# Substitutions in a minibinder against flagellar protein FlgN

The target was FlgN, a bacterial chaperone involved in flagellar assembly. The site ran along its helices and took in nearby loops and the C-terminal tail.

Target sequence: MTSSDPASAELHELLSRELDLMDQLADVMQRKQRLLVASSTAGLAELSHQEEELAQRLARLERQRIALVARQHGLDPQDAARLSAAESSGDAQLDELAGGMRLRIDELQQLQDDNRVLTERLVEYGELVLRLVTQGEGQPGYNSHGRPAEGSRRELLNCRV

Starting minibinder, 92 residues: MSKDIIEEIEELIEEIIKRLKENGGDDYRVIILLKQLKRRVKKPKDGDDEDKEKADKIILKILKILIVALSEYNTFRILKDFIRRLLRLDKN

This is the structural model for those sequences.
């Protein structure tokens, strides 16, 4: 009997594509981590471009998922955006796929945290060198309270959390 | 051929400044530092060409690392929103 559910099939396709992109993103992040550990910049910018591009593609798919969920449930997009993949699936097979995505997210978060720590250390050193080059003096700046200029070192990354 | 390292440095500085402004942070001290660096690398050589070449290569490497850090910040923002929505980390 025809029991096909086009909305469920479309949701399954979107989640499968998100999972695939998450796997590709993890691979790029692992390759980038190896370069960061080696303090090598060869190919690092290209991997970072790929990483950003994959994340943007993932965000576009997530917007499509939210729109699909909004249509299926008669919700405003804002309300649909609050539903998790597990809450929006309603199908055991889709629930299993969403569970697989949770495992990938944990891996991505760990890779991202590790890479940010590695990059932050390199930036901190680079910031000191740039200040020396532009000032012509060999001394880092200190604030009026005699503490190191640690806050100054984070100015290049002040848009970080 | 050694493409103009000064031109590459200038392009990276402009890209870094652009990304800093797009992120909503107006970190004027960093932008001023980068503009000062841009002027300094354009100056004619005052001393040993080898010393300036080494310094320019170090500057280029550091600027490439800064681009990577800004790209990681953008990726972090995108993934944070994605992860929050997918897992509903704001559960009661």
């Amino acid at each position: 009997m025809t029991s096909s559910d086009p909305a469920s099939a479309e949701l399954h396709e979107l989640l499968s594509r998100e999972l695939d992109l998450m796997d590709q993103l993890a691979d790029v992040m692992q390759r980038k981590q190896r370069l960061l550990v080696a303090s090598s910049t060869a190919g690092l910018a290209e991997l970072s471009h790929q990483e950003e591009e994959l994340a943007q593609r993932l965000a576009r798919l997530e917007r499509q998922r939210i729109a699909l969920v909004a249509r299926q449930h008669g919700l405003d997009p804002q309300d649909a955006a609050r539903l998790s993949a597990a809450e929006s699936s309603g199908d055991a097979q889709l629930d299993e796929l969403a569970g697989g995505m949770r495992l990938r997210i944990d891996e991505l978060q760990q890779l991202q945290d590790d890479n940010r720590v590695l990059t932050e250390r390199l930036v901190e050193y680079g910031e000191l060198v740039l200040r020396l080059v532009t000032q012509g003096e060999g001394q880092p700046g200190y604030n009026s309270h005699g503490r190191p200029a640690e806050g100054s070192r984070r100015e290049l990354l002040n848009c970080r959390v | 051929m050694s493409k103009d390292i000064i031109e590459e440095i200038e392009e990276l500085i402009e890209e870094i400044i652009k990304r800093l402004k797009e992120n909503g942070g107006d970190d004027y001290r960093v932008i001023i530092l980068l503009k000062q660096l841009k002027r300094r690398v354009k100056k004619p050589k005052d001393g040993d060409d080898e010393d300036k070449e080494k310094a320019d290569k170090i500057i280029l490497k550091i600027l490439k690392i800064l681009i990577v850090a800004l790209s990681e910040y953008n990726t972090f923002r995108i993934l944070k929103d994605f992860i929050r929505r997918l897992l509903r980390l704001d559960k009661n």

All structures and binding outcomes here were computed, and none was measured. Each round made substitutions in the binder and compared the result with the baseline, the best design up to that point.

## 1. p.Leu89Glu

There was reason to expect that p.Leu89Glu made binding neither stronger nor weaker. Neither side chain, late in binder helix 3, held a steady contact with the target. The baseline was kept.

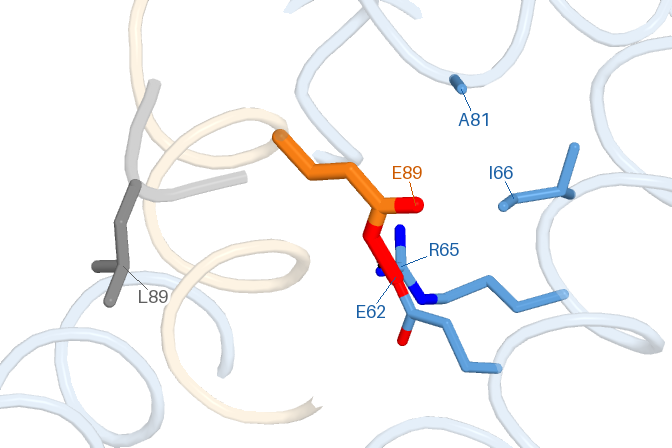
p.Leu89Glu near target Glu62, Arg65 and Ile66, with the old side chain gray, the new one orange and target residues blue. Dashes in these pictures mark polar contacts in a single prediction; the discussion ignores those that don't recur across predictions.

## 2. p.Asn23Ile

For p.Asn23Ile, we expected stronger binding than the baseline's. Asn23, in binder helix 1, had only grazed Cys159 in the target's tail, whereas isoleucine packed against it. A nonpolar side chain probably suited that cysteine better. This became the baseline.

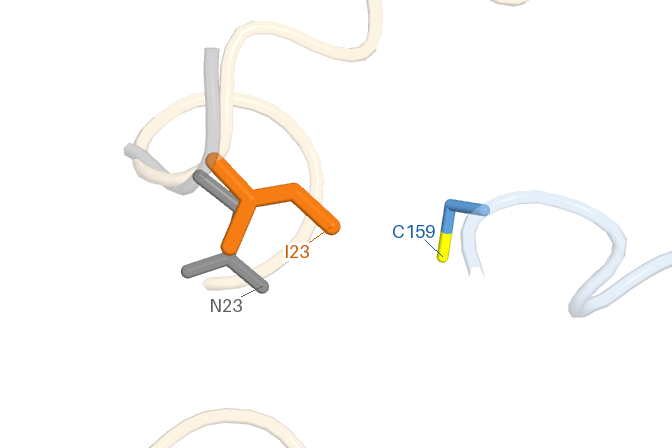
p.Asn23Ile beside target Cys159.

## 3. p.Leu86Phe and p.Leu89Phe

Versus the baseline, this variant was predicted to be the stronger binder. In helix 3, Phe86 kept leucine's contacts with target Met101 and Ile105 and added Ala98 and Arg102. Leu89 had rested on target Ser84 in this baseline; Phe89 also reached Leu15, Arg65 and Ala85, with a backbone hydrogen bond to Ala85. The larger rings plausibly covered more nonpolar surface, though neither was tested alone. Both were carried forward.

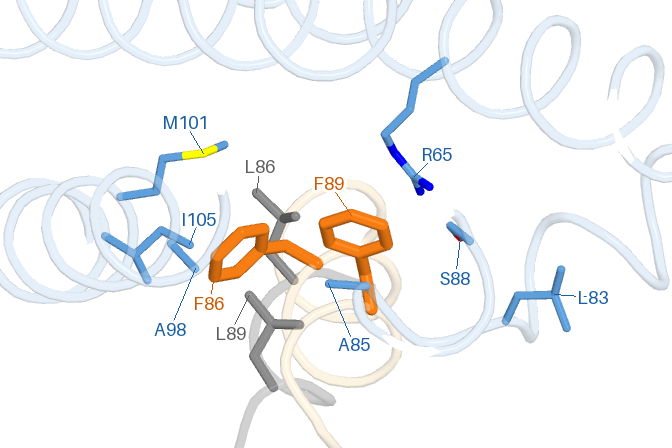
p.Leu86Phe and p.Leu89Phe with target Arg65, Ala85, Ala98, Met101 and Ile105.

## 4. p.Ser71Lys and p.Phe82Ile

There was reason to expect that this pair weakened binding. Ser71, in helix 3, had hydrogen-bonded to target Glu52 and the Ser48 backbone, while lysine found no stable partner. Phe82 had lain against target Glu18, Met22, Leu58 and Glu62, but the smaller isoleucine met only Leu58 and Ala59. The pose shifted, and either loss could have been responsible. The pair was dropped.

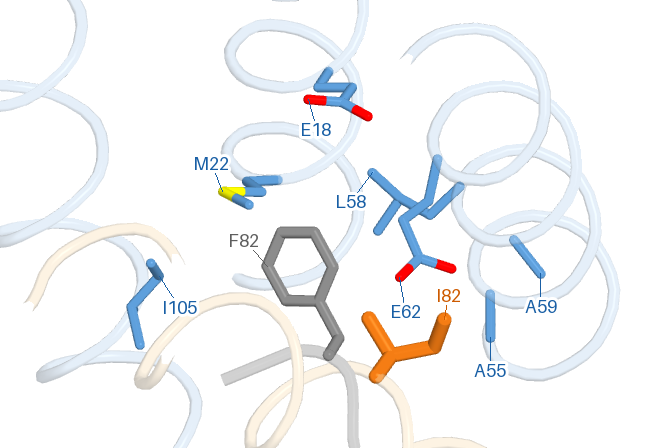
p.Phe82Ile with target Glu18, Met22, Leu58, Ala59 and Glu62.

## 5. p.Phe82Ile and p.Arg85His

For this variant, we expected weaker binding than the baseline's. Ile82 again reached only target Leu58 and Ala59. His85, a turn along helix 3, hydrogen-bonded to target Glu62 and packed against Ala81, both of which arginine had merely brushed. The recurring loss at position 82 was the likelier cause, though it was not isolated. Neither change was kept.

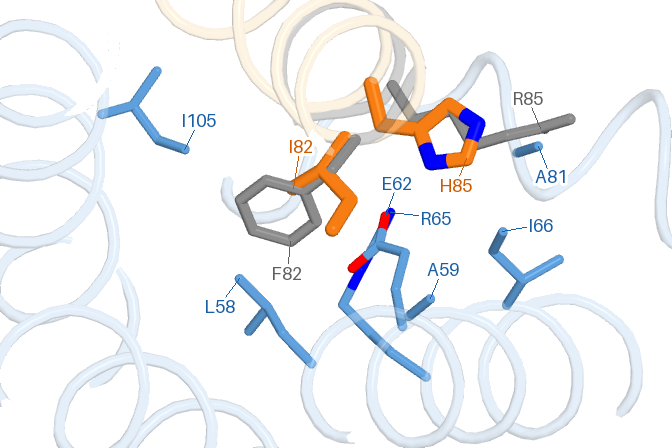
p.Phe82Ile and p.Arg85His with target Leu58, Ala59, Glu62 and Ala81.

## 6. p.Asp27Leu and p.Leu79Phe

Versus the baseline, this variant was predicted to bind far more weakly. Replacing Asp27, in a binder loop, removed a like-charge approach to target Glu155 but left no steady contact. In helix 3, Phe79 gave up leucine's contact with target Leu25 for Leu58, Leu108 and Gln109. The ring may have fitted poorly, or the loop may have needed its aspartate. Both substitutions were discarded.

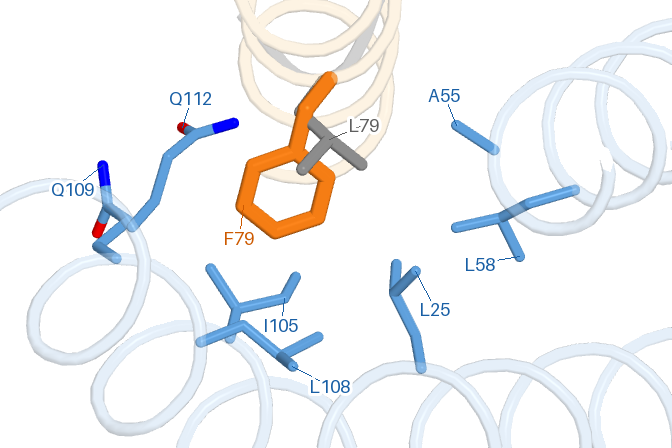
p.Leu79Phe with target Leu25, Leu58, Leu108 and Gln109.

## 7. p.Arg40Tyr, p.Lys42Glu and p.Ala55Ile

There was reason to expect that these substitutions left binding about the same. In helix 2, Tyr40 packed on target Thr134 and Glu137, where arginine had only skimmed Gln139; position 42 stayed out of contact. In helix 3, Ile55 extended alanine's slight touch on target Val133 into packing against Val133, Glu137 and Leu157. Hydrogen bonds from binder Ser71 to the target Ser48 backbone and from binder Glu72 to target Thr119 were lost, perhaps offsetting the gains. The baseline stood.

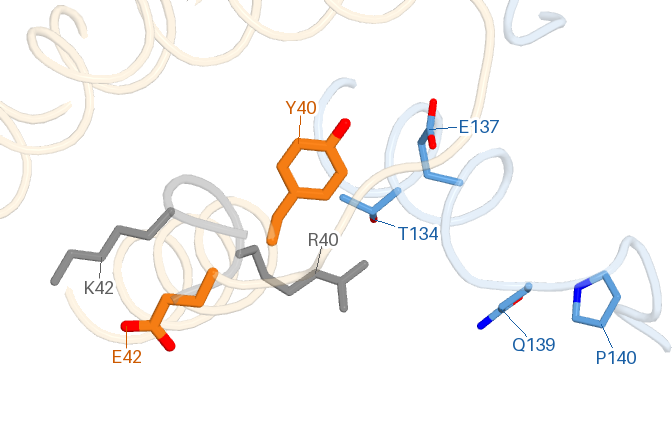
p.Arg40Tyr and p.Lys42Glu with target Thr134, Glu137 and Gln139.

## 8. p.Phe89Tyr, p.Asp90Ala and p.Lys91Glu

For this variant, we expected binding on par with the baseline's. At the end of helix 3, Tyr89 preserved phenylalanine's contacts and added target Ala98. Ala90 also met Ala98 but gave up aspartate's salt bridge to target Arg102. In the following loop, Glu91 lost a backbone hydrogen bond to target Ser84. Added packing may have balanced the polar losses. Nothing was carried forward.

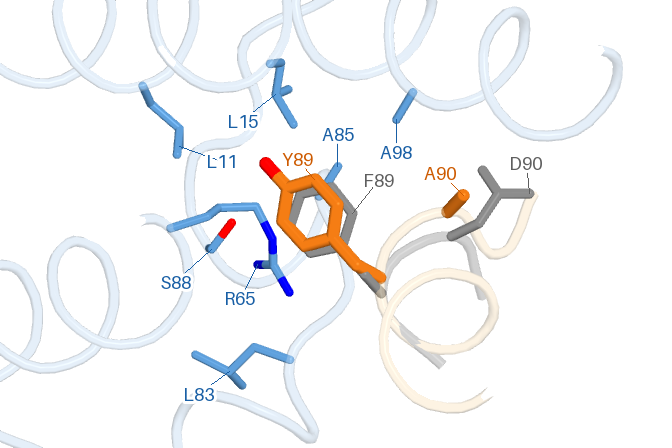
p.Phe89Tyr and p.Asp90Ala with target Leu15, Arg65, Ala85 and Ala98.

## 9. p.Ile17Glu, p.Asp46Lys and p.Ala55Ile

Versus the baseline, this variant was predicted to be the stronger binder. Positions 17, in helix 1, and 46, in a loop, had no steady target contact before or after. Ile55 packed on target Thr134, while binder Arg29 gained a salt bridge to target Glu127 and packing against Leu156. Ile55 had brought no net gain with different companions in round 7, so it could not be credited alone. All three entered the baseline.

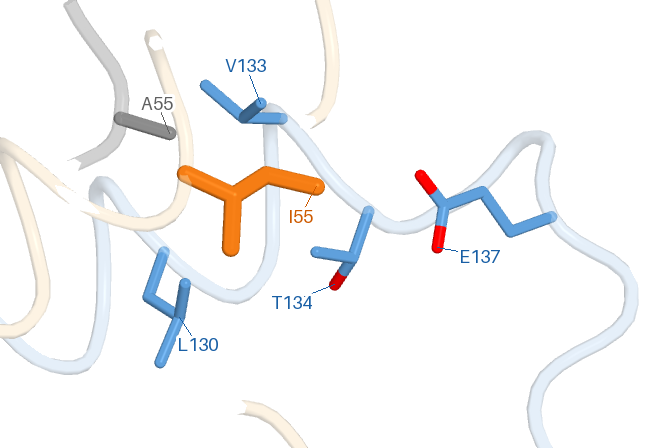
p.Ala55Ile with target Leu130, Val133, Thr134 and Glu137.

## 10. p.Glu72Ile

There was reason to expect that p.Glu72Ile made binding much weaker. Glu72, midway along helix 3, had formed a salt bridge with target Lys32 and a hydrogen bond with Thr119. Isoleucine still packed against both, and gained contact with Arg116 and a backbone hydrogen bond to Gln112, but its side chain could supply neither polar interaction. The salt bridge probably mattered most, since round 7 had lost the Thr119 bond without a net cost. Glutamate was retained.

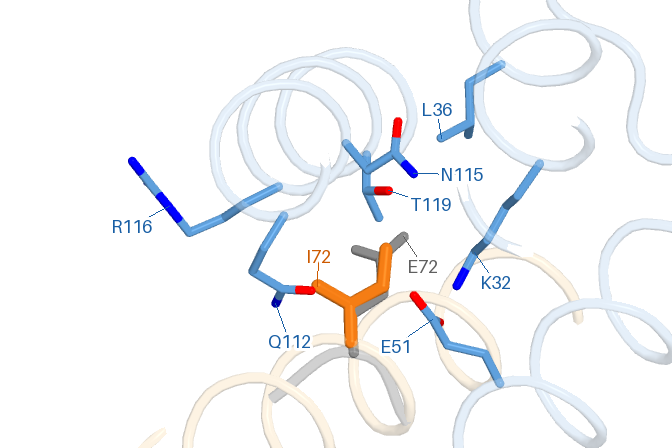
p.Glu72Ile with target Lys32, Asn115, Arg116 and Thr119.

## 11. p.Phe82Asn

For p.Phe82Asn, we expected far weaker binding than the baseline's. The helix 3 ring had packed against target Met22, Leu58, Glu62 and Ile105. Small, polar asparagine scarcely reached Glu62, and the pose shifted. Together with rounds 4 and 5, this suggested that the largely hydrophobic pocket needed a bulky side chain. Phe82 stayed.

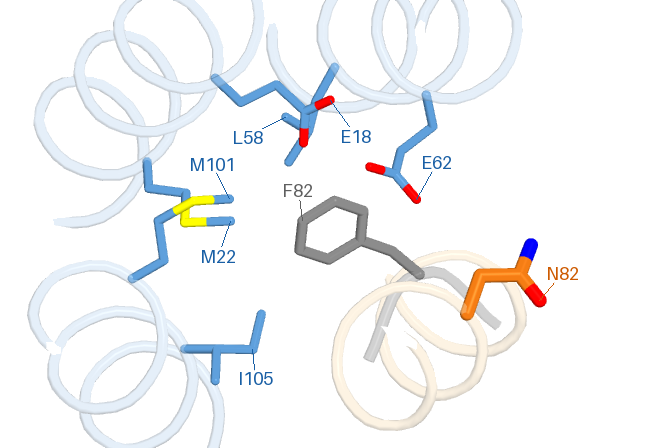
p.Phe82Asn with target Met22, Leu58, Glu62 and Ile105.

## 12. p.Phe76Tyr

Versus the baseline, p.Phe76Tyr was predicted to bind about equally well. Both rings, in helix 3, lay against target Gln112 and Cys159, and the added hydroxyl gained no partner on the target. The baseline was unchanged.

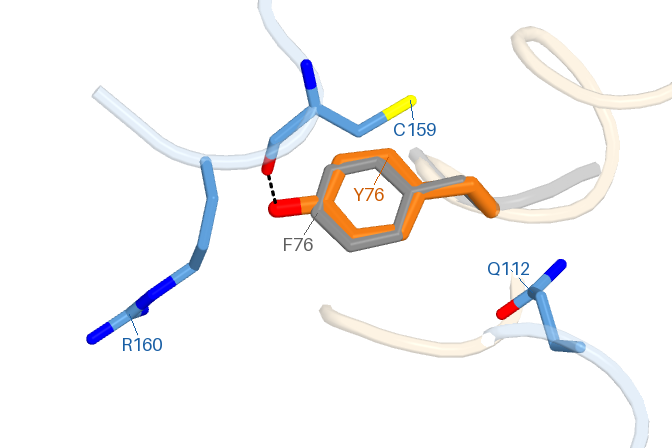
p.Phe76Tyr with target Gln112, Cys159 and Arg160.

## 13. p.Val68Thr and p.Ile83Arg

There was reason to expect that this helix 3 pair neither strengthened nor weakened binding. Threonine, similar in shape to valine, kept the contact with target Leu44. Arg83 still packed on target Ile105 and traded contact with Gln109 for a salt bridge to Asp106, apparently an even exchange. Neither was adopted.

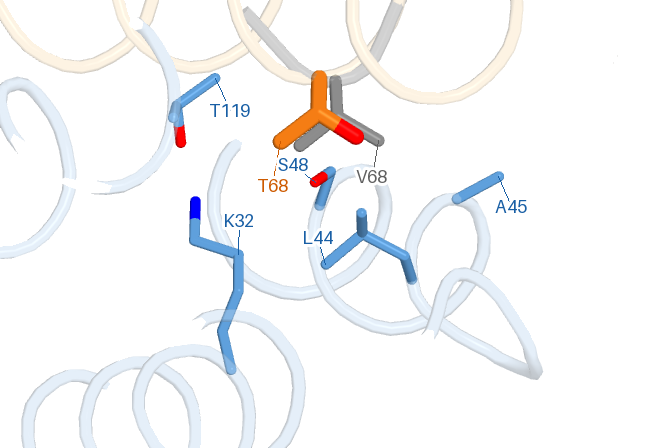
p.Val68Thr with target Leu44, Ala45 and Ser48.

## 14. p.Leu33Ala, p.Lys42Glu and p.Arg85His

For this variant, we expected weaker binding than the baseline's. In helix 2, shortening Leu33 removed its packing on target Glu127, and position 42 remained out of contact. Binder Arg29 lost its salt bridge to target Glu127, and both it and binder Val30 lost packing on target Leu156. His85 settled against target Glu62 and Ile66, which arginine had only grazed. The loosened helix 2 was a plausible cause, although His85 had also appeared in the weaker prediction of round 5. The set was dropped.

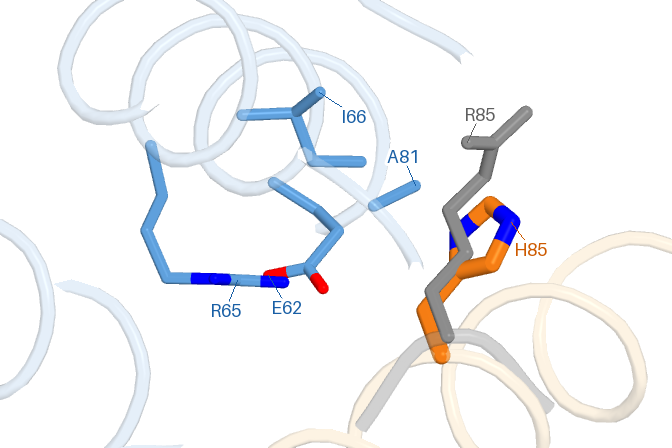
p.Arg85His with target Glu62, Arg65 and Ile66.

## 15. p.Arg29Phe

Versus the baseline, p.Arg29Phe was predicted to be an equally good binder. Arg29, in helix 2, had made a salt bridge to target Glu127 and both packing and a backbone hydrogen bond with Leu156. Phenylalanine lost the polar bonds but packed against target Glu127, Arg154 and Leu156, which seemed to compensate. Arginine was kept.

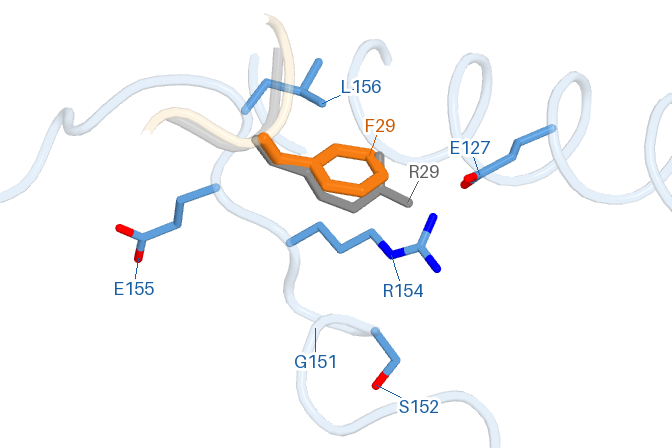
p.Arg29Phe with target Glu127, Arg154 and Leu156.

## 16. p.Lys3Glu and p.Gly47Phe

There was reason to expect that this pair made binding much weaker. Neither position, in helix 1 and a loop respectively, held a target contact before or after, so direct contacts did not explain the result. The pose shifted, with binder Arg29 and Val30 losing their packing on target Leu156, and binder Lys54 on target Val133. The loop may have needed glycine's backbone freedom, but this was not tested separately. Both were discarded.

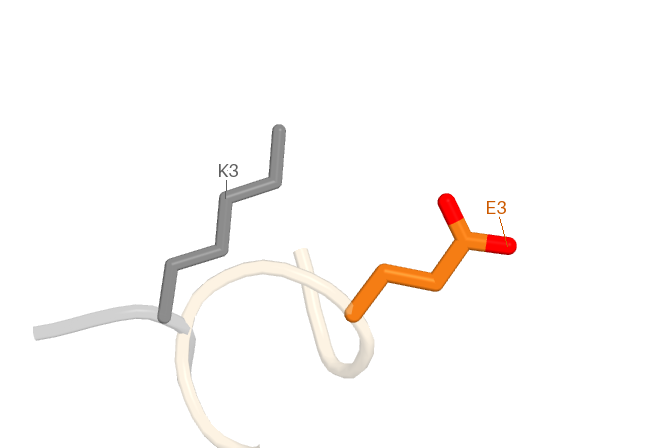
p.Lys3Glu, with no target residue close enough to be drawn.

## The final design and what the target favored

The best design came from round 9 and carried p.Ile17Glu, p.Asn23Ile, p.Asp46Lys, p.Ala55Ile, p.Leu86Phe and p.Leu89Phe. It was predicted to bind far better than the starting design, with a confidently modelled interface, although Ile23 no longer showed its contact with target Cys159.

Final sequence: MSKDIIEEIEELIEEIEKRLKEIGGDDYRVIILLKQLKRRVKKPKKGDDEDKEKIDKIILKILKILIVALSEYNTFRILKDFIRRFLRFDKN

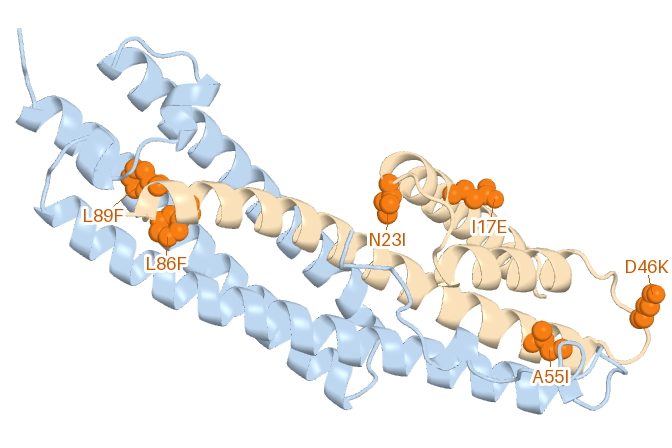
The final complex, with the target pale blue, the binder pale orange and side chains that differ from the start as orange spheres.

The predictions favored an interface carried mainly by binder helix 3. The clearest preferences were an acidic residue at 72, facing target Lys32 and Thr119, and a large hydrophobic ring at 82, against target Met22, Leu58 and Ile105. Aromatics at 86 and 89 were favored as a pair, covering target Met101, Ile105, Leu15 and Ala85. Helix 2 added support at target Glu127 and Leu156, with either arginine or phenylalanine at 29. Binder position 76 accepted tyrosine, and 68 and 83 together accepted more polar side chains.

The predictions argued against removing the charge at 72 or shrinking 82. Less certainly, because they were tested only in combination, they disfavored lysine at 71, phenylalanine at 79, histidine at 85, alanine at 33, and replacing loop residues Asp27 or Gly47 with hydrophobic side chains.